Student: What surface of the target, a DUF306 domain-containing protein from Chlorobium, does the binder cover? Here are the sequences.

Target: MSKMVHDMNIHGWLDYRRFAVLLLSMLLLASGCSQQLSKPEQRKPLINTTWRAVEINGSRVMFLPGQKLDVSLVLYASGYIRGYTGCNSFMGSYSRTADLLRLTPADRTEMACSPVIMAREREFIKALRQVARYEISGAVLKLFSKDGSKVLELIAVRAS

Starting binder: QKNINLSDEEFEKKMEKFMEKFKKVNGVDFDDDETRKRFTHAFFQYIYGGSDPYDIKFKEDFQ

The two are predicted to dock like this:
Amino acid sequence: MSKMVHDMNIHGWLDYRRFAVLLLSMLLLASGCSQQLSKPEQRKPLINTTWRAVEINGSRVMFLPGQKLDVSLVLYASGYIRGYTGCNSFMGSYSRTADLLRLTPADRTEMACSPVIMAREREFIKALRQVARYEISGAVLKLFSKDGSKVLELIAVRAS
Amino acid sequence: QKNINLSDEEFEKKMEKFMEKFKKVNGVDFDDDETRKRFTHAFFQYIYGGSDPYDIKFKEDFQ
Repeated sequence: MSKMVHDMNIHGWLDYRRFAVLLLSMLLLASGCSQQLSKPEQRKPLINTTWRAVEINGSRVMFLPGQKLDVSLVLYASGYIRGYTGCNSFMGSYSRTADLLRLTPADRTEMACSPVIMAREREFIKALRQVARYEISGAVLKLFSKDGSKVLELIAVRAS
Repeated sequence: QKNINLSDEEFEKKMEKFMEKFKKVNGVDFDDDETRKRFTHAFFQYIYGGSDPYDIKFKEDFQ
């Protein structure tokens, strides 16, 4: 097994010295692993993450009978948003500067769902339009209105 | 709704290709709000609105 560069017959060192260097290298491997400080899970990026809504204006978002998909939002690097209201798909745009965020939902499909689902759809779209700032902690995205009220809380969904 | 279940990656790829066509056809470069709204509307119709209503319905077997 002389695939190791330690076979450096370059200048005639004996094989036992290469073995000693190998043993020392193994002992030194621990020195390279302390670079990353362990934080509670890394913060998910705002962009290209699928966010599932879990609160709208303080009310918990429950998966309702007749609902097909989660209430969701994605922000793309292109400056566009995509989402699902629990009933309808929508698209729109966003702008962001530091922690300032403006969401502009625009086009939405026109499917009819139960009155409870349609009411939540209206609340979700209204909350999106009120957003002025965001914070991310781990997999949790919090969205705030101008007055500092939390209007949405979302969690990152794995996959897609 | 033909494309309701697109992954984020598939959706982005479709958007990128459609954006290239949209730019060529309309001679625009996406630097104002009106142009961005027009694009959003056009791409939304491409993805969800299509000429085939069957492709944009919810899957009724999920009821």

Tutor: The 63-residue minibinder is modelled against several strands and their neighboring loops, a surface mixing aromatic, aliphatic and charged side chains. All structures and outcomes here come from computation, not experiment.

Student: Would Y48F, in the binder's second helix, make predicted binding weaker or stronger?

Tutor: Probably neither. It removes a hydroxyl, but neither version settles into a reliable position on the target, so there are no contacts to compare. The start remains the working design.

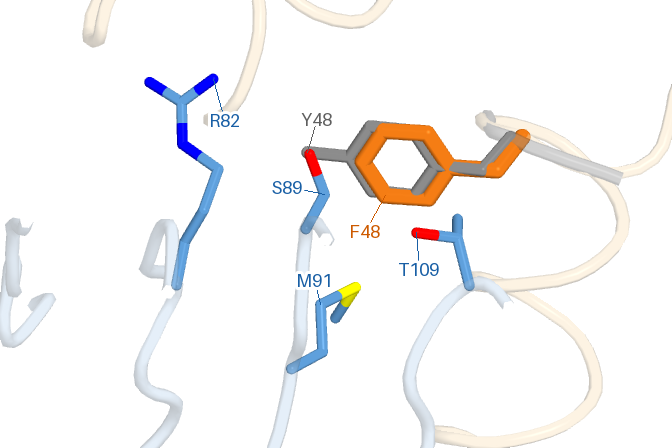
Y48F near target R82, S89, M91 and T109, with the old side chain gray, the new one orange and target residues blue. Dashes in these pictures mark polar contacts in a single prediction; only those that persist from model to model count as bonds in the text.

Student: If the working design acquires F58I, in a loop, which way does computed binding move?

Tutor: It is predicted to stay flat. Trading the ring for a branched chain leaves the docking uncertain, and the change is dropped.

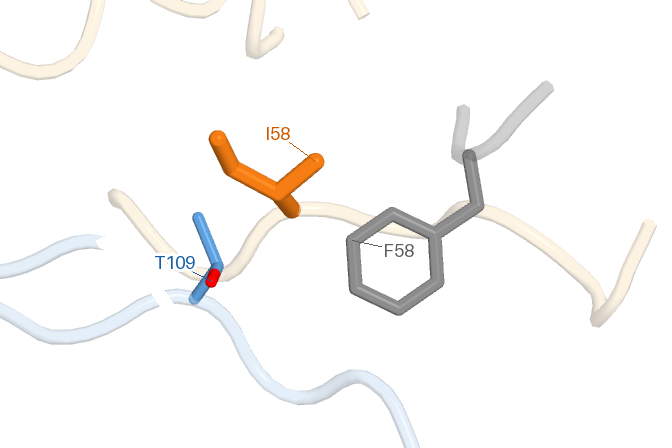
F58I near target T109, with the old binder laid onto the new pose.

Student: So if I introduce F11D/F44N, does predicted binding go down?

Tutor: Yes, it is expected to drop. Each helix loses an aromatic ring for a small polar group, which could cost hydrophobic packing, though no dependable pose shows it.

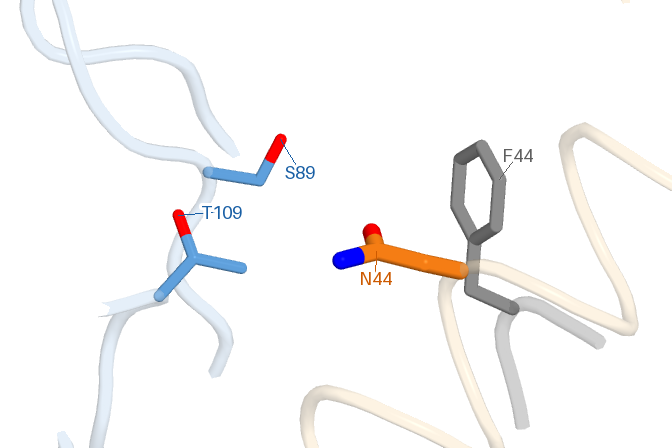
F44N near target S89 and T109, with the old binder overlaid on the new pose.

Student: How does F11L/R36F stack up against the working design?

Tutor: Behind it, in the prediction. The first helix loses a ring and the second swaps a charge for one. With placement still unresolved, neither can be singled out.

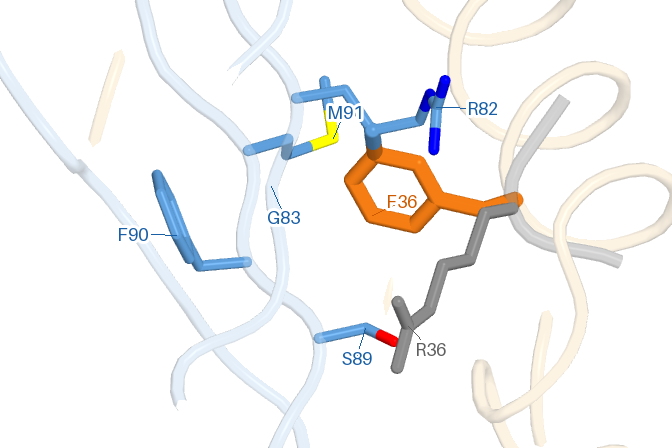
R36F near target R82, G83, S89, F90 and M91, with the old binder superposed on the new pose.

Student: Would F39L make predicted binding weaker or stronger?

Tutor: Weaker, most likely. Leucine keeps this second-helix position hydrophobic, so the ring's size or shape may matter, but there are no trustworthy contacts to check.

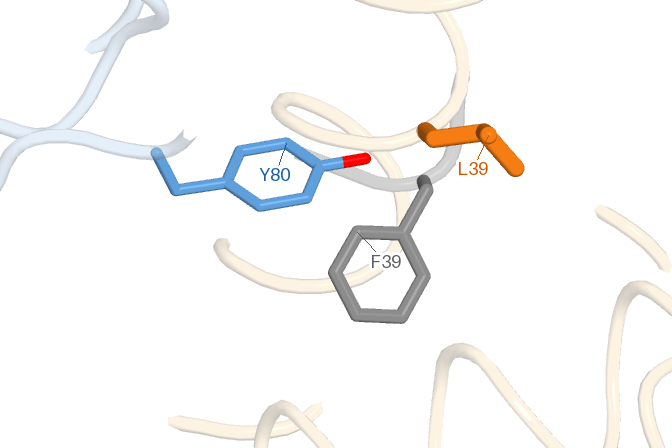
F39L beside target Y80.

Student: Which way does Q1T move modelled binding?

Tutor: Probably nowhere. A shorter polar residue at the chain's tip leaves the pose undetermined, and we still keep the start.

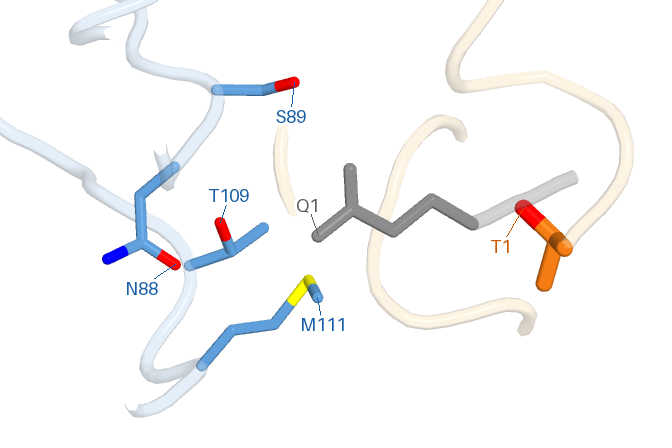
Q1T near target N88, S89, T109 and M111.

Student: If I introduce F62L, does computed binding go down?

Tutor: No, it is predicted to go up, and the binder now takes a credible pose. Yet L62, in the tail, makes no lasting contact with the target, so the contacts don't explain the gain. This becomes the working design.

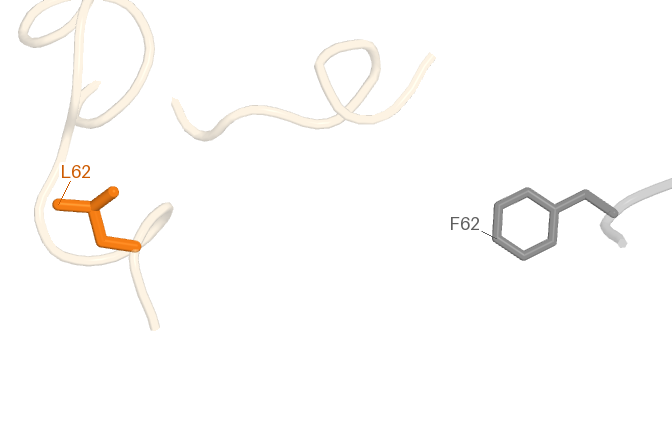
F62L, with the old binder laid onto the new pose and no target residue close enough to draw.

Student: How does R36Q/F39Y compare with it?

Tutor: Far behind in predicted binding. The binder's F39 rests against target Y80 while R36 grazes it, and after the changes the pose becomes unreliable. The added hydroxyl may fit poorly there, or the arginine may be missed. Both changes are discarded.

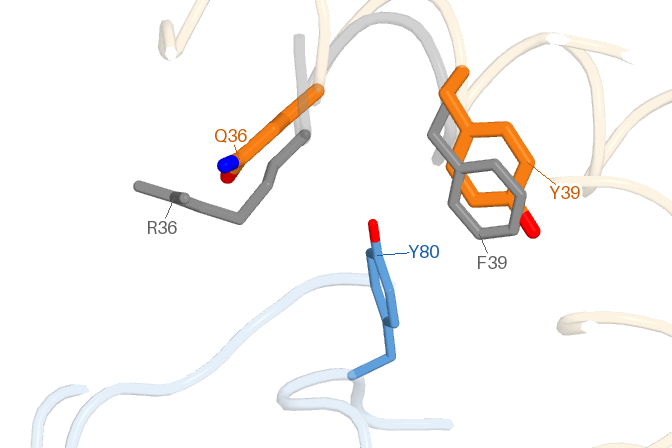
R36Q/F39Y around target Y80.

Student: Is predicted binding weaker or stronger with D8P/F44M?

Tutor: Much stronger, by the prediction, and both changes are kept. The binder's D8 hydrogen-bonds to target T50 and Y76, lies against V74 and Y76, and forms a salt bridge with R82. P8 instead sits against target N48 and V74, with a backbone hydrogen bond to Y76. M44 keeps the phenylalanine's contacts with target F90, M91, D107 and R108 but loses T109. Elsewhere, binder N5 reaches target L69 and T40 reaches D107, while I4 leaves Y84.

Proline often suits the beginning of a helix, and it may spare the cost of stripping water from a charge. That is only an inference, since the changes come together.

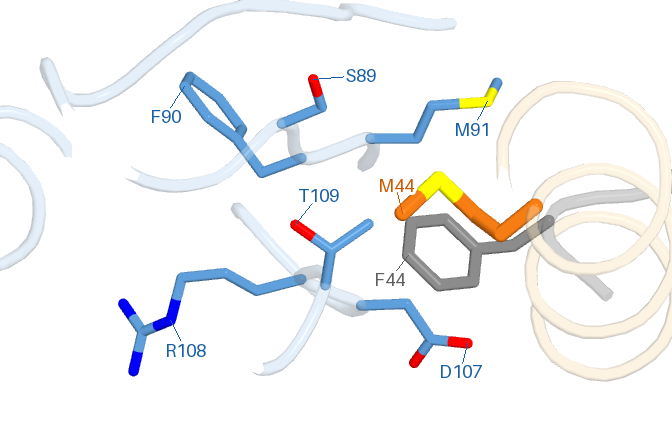
F44M among target S89, F90, M91, D107, R108 and T109.

Student: If the working design acquires T40L/M44F, where does predicted binding go?

Tutor: Upward, most likely, and the pair is carried forward. The binder's T40 touches target M91 and D107, whereas L40 lies across Y80, M91 and G92. The restored F44 regains target T109. Binder E12 also gains a hydrogen bond to target N48, and R36 gains packing and a backbone hydrogen bond with Y80, which binder M19 leaves. Leucine plausibly suits this largely nonpolar patch better than threonine, though the ring may share the credit.

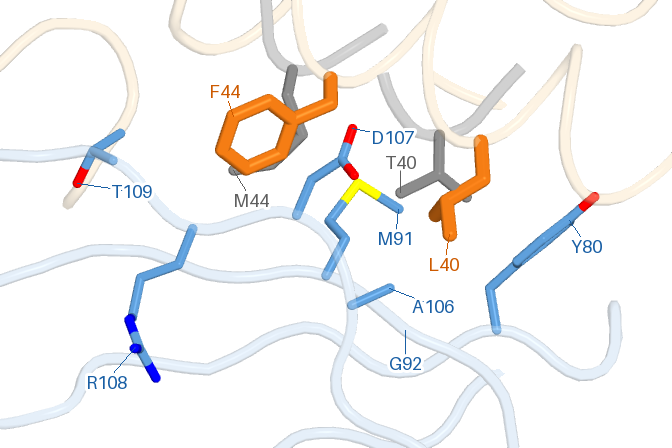
T40L/M44F against target Y80, M91, G92, A106, D107, R108 and T109.

Student: So if I introduce I4A/Y48F, does modelled binding go down?

Tutor: No, it holds steady in the prediction. The binder's loop residue I4 leans on target L69, while alanine only brushes L69, R82 and S89. Binder position 48 covers target S89 and T109 with either ring, so its hydroxyl seems dispensable. Neither change is adopted.

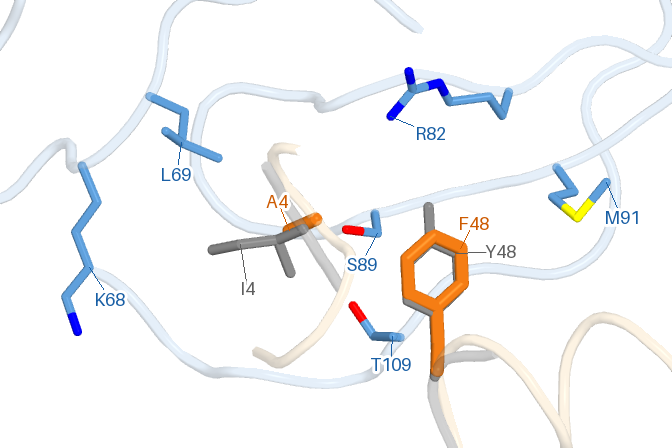
I4A/Y48F near target K68, L69, R82, S89, M91 and T109.

Student: How does F44A stack up?

Tutor: Behind the working design, as modelled. The binder's F44 spans target F90, M91, D107, R108 and T109, and alanine retains only D107. Binder Y48 picks up target F90, apparently without making up the loss. This lone change suggests that position 44 needs bulk to cover the strand surface, so F44 stays.

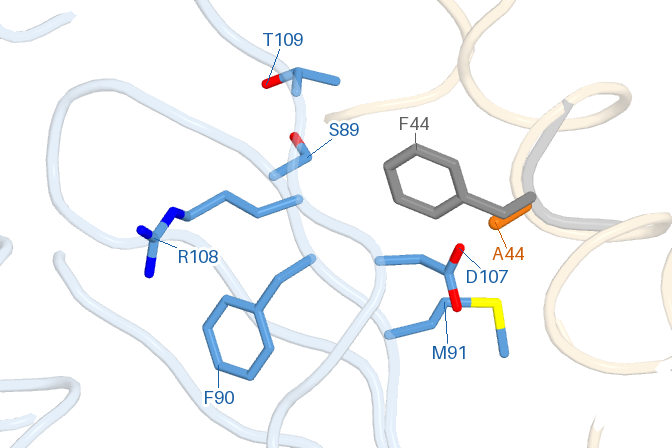
F44A among target S89, F90, M91, D107, R108 and T109.

Student: Would I4A/K37R weaken or strengthen predicted binding?

Tutor: Probably neither. Alanine again loosens the contact with target L69, and binder position 37 has no persistent partner with either side chain. Binder Q1 gains packing and a hydrogen bond with target T109, without a net benefit. The working design stands.

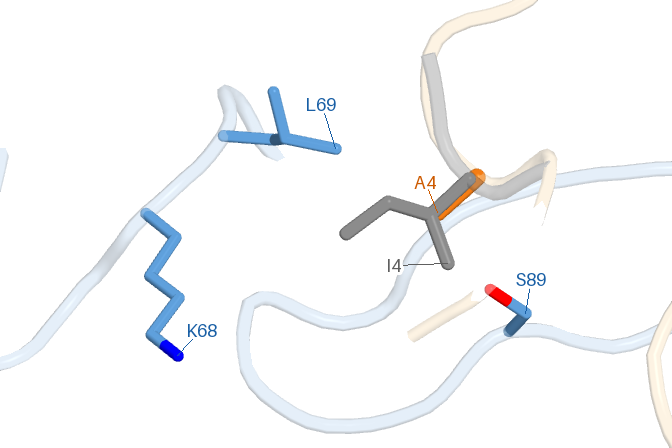
I4A near target K68, L69 and S89.

Student: Which way does K37R alone move computed binding?

Tutor: It is expected to stay flat, and the change is left out. Both residues are positive and neither engages the target. That suggests the previous step hides no large penalty from I4A.

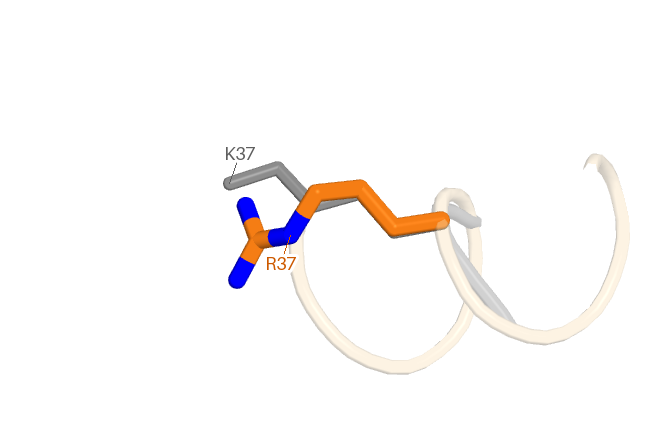
K37R, with no target residue near enough to draw.

Student: If I introduce F30L/R38A, does modelled binding go down?

Tutor: Yes, it is predicted to drop, so we keep neither. The binder's F30 reaches from a loop to target Y80, and leucine loses that contact. Position 38 has no stable target contact before or after. The lost ring is a plausible cause, though R38 could help support the binder's own helix.

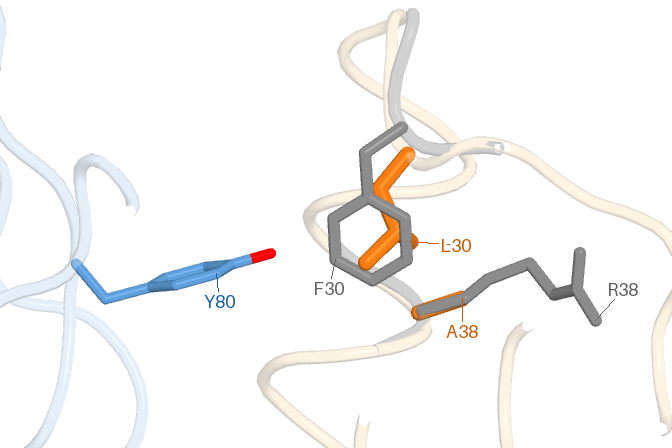
F30L/R38A with target Y80.

Student: How does H41K/D55K compare?

Tutor: Roughly level in predicted binding, and it is set aside. The binder's H41 hydrogen-bonds to target D107, and lysine makes a salt bridge instead. Binder loop position 55 stays out of contact. An exposed salt bridge competes with water, which may be why it offers no evident advantage.

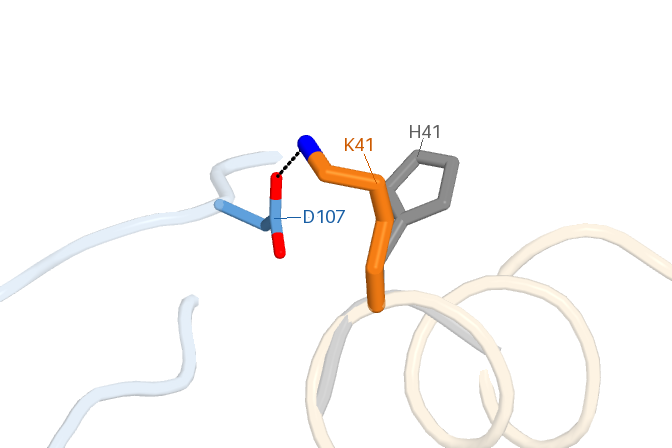
H41K beside target D107.

Student: Would predicted binding be weaker or stronger with L6V/F11L?

Tutor: Far weaker, most likely, so the pair is rejected. The binder's L6 makes a backbone hydrogen bond to target R82, and F11 nestles against Y76, R82 and M91. The variant has no reliable placement. Every step replacing F11 fares worse, which hints that the ring matters, but each includes another change. Here, valine's branching could also disturb the loop backbone.

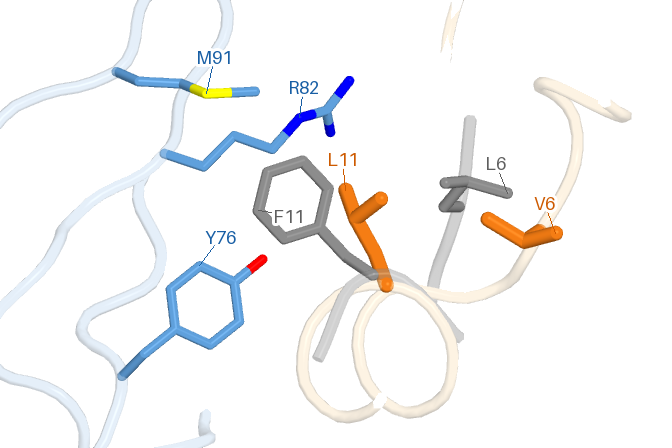
L6V/F11L near target Y76, R82 and M91.

Student: If the working design acquires P8N/H41R, where does predicted binding go?

Tutor: Probably nowhere, and the changes are not kept. In place of proline's contacts, binder N8 hydrogen-bonds to target T50, Y76, R82 and the N48 backbone, and lies against V74 and Y76. R41 only skims target D107, losing histidine's hydrogen bond, while binder I47 and Y48 gain contact with target M91. Gains and losses may cancel, but proline does not appear essential.

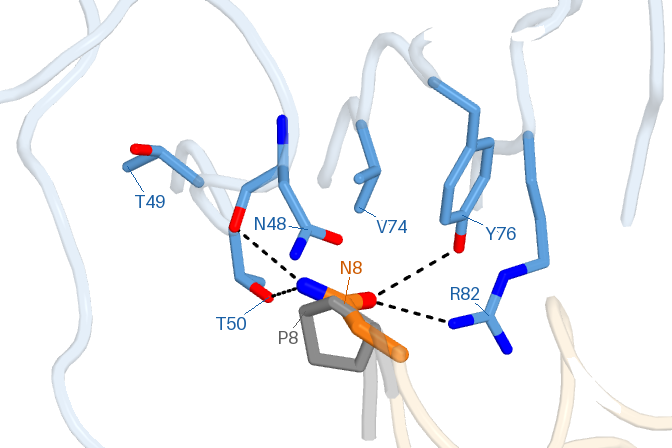
P8N near target N48, T49, T50, V74, Y76 and R82.

Student: Which design comes out best overall?

Tutor: The one carrying D8P/T40L/F62L, with F44 restored. It is predicted to bind far better than the start, with a confidently modelled interface.

Final binder: QKNINLSPEEFEKKMEKFMEKFKKVNGVDFDDDETRKRFLHAFFQYIYGGSDPYDIKFKEDLQ

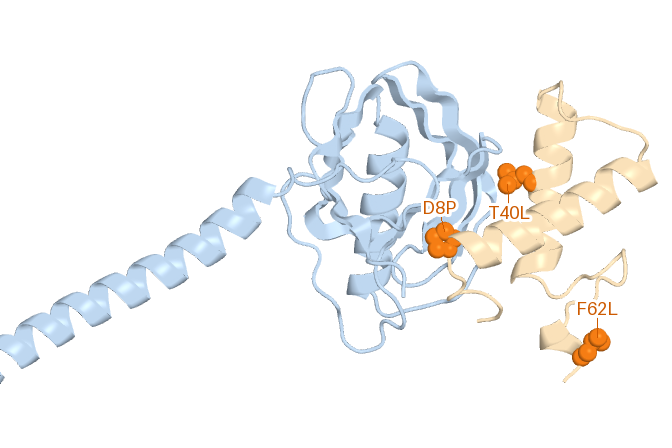
The final complex, with the target pale blue, the binder pale orange and side chains that differ from the start as orange spheres.

Student: What does this target want from a binder?

Tutor: The predictions favor broad hydrophobic coverage around target Y76, Y80 and M91. On the binder, that means phenylalanine at 11 against Y76, R82 and M91, rings at 30 and 39 against Y80, leucine at 40 between Y80 and M91, and a bulky residue at 44 reaching from F90 toward T109. Binder M15 and F43 add to this packing, though no step tests them.

At the edges, the predictions favor keeping binder L6 with its backbone bond to target R82, and accept proline or asparagine at 8 and histidine or lysine at 41, facing target D107. Binder positions 4, 37 and 55 look tolerant, and either ring serves at 48. Leucine at 62 helps for reasons the contacts don't reveal.

They disfavor shrinking the binder's central aromatics, most directly shown for F39 and F44, and the R36Q/F39Y pair beside target Y80. Extra hydrogen bonds or a new salt bridge at the rim bring no clear predicted gain.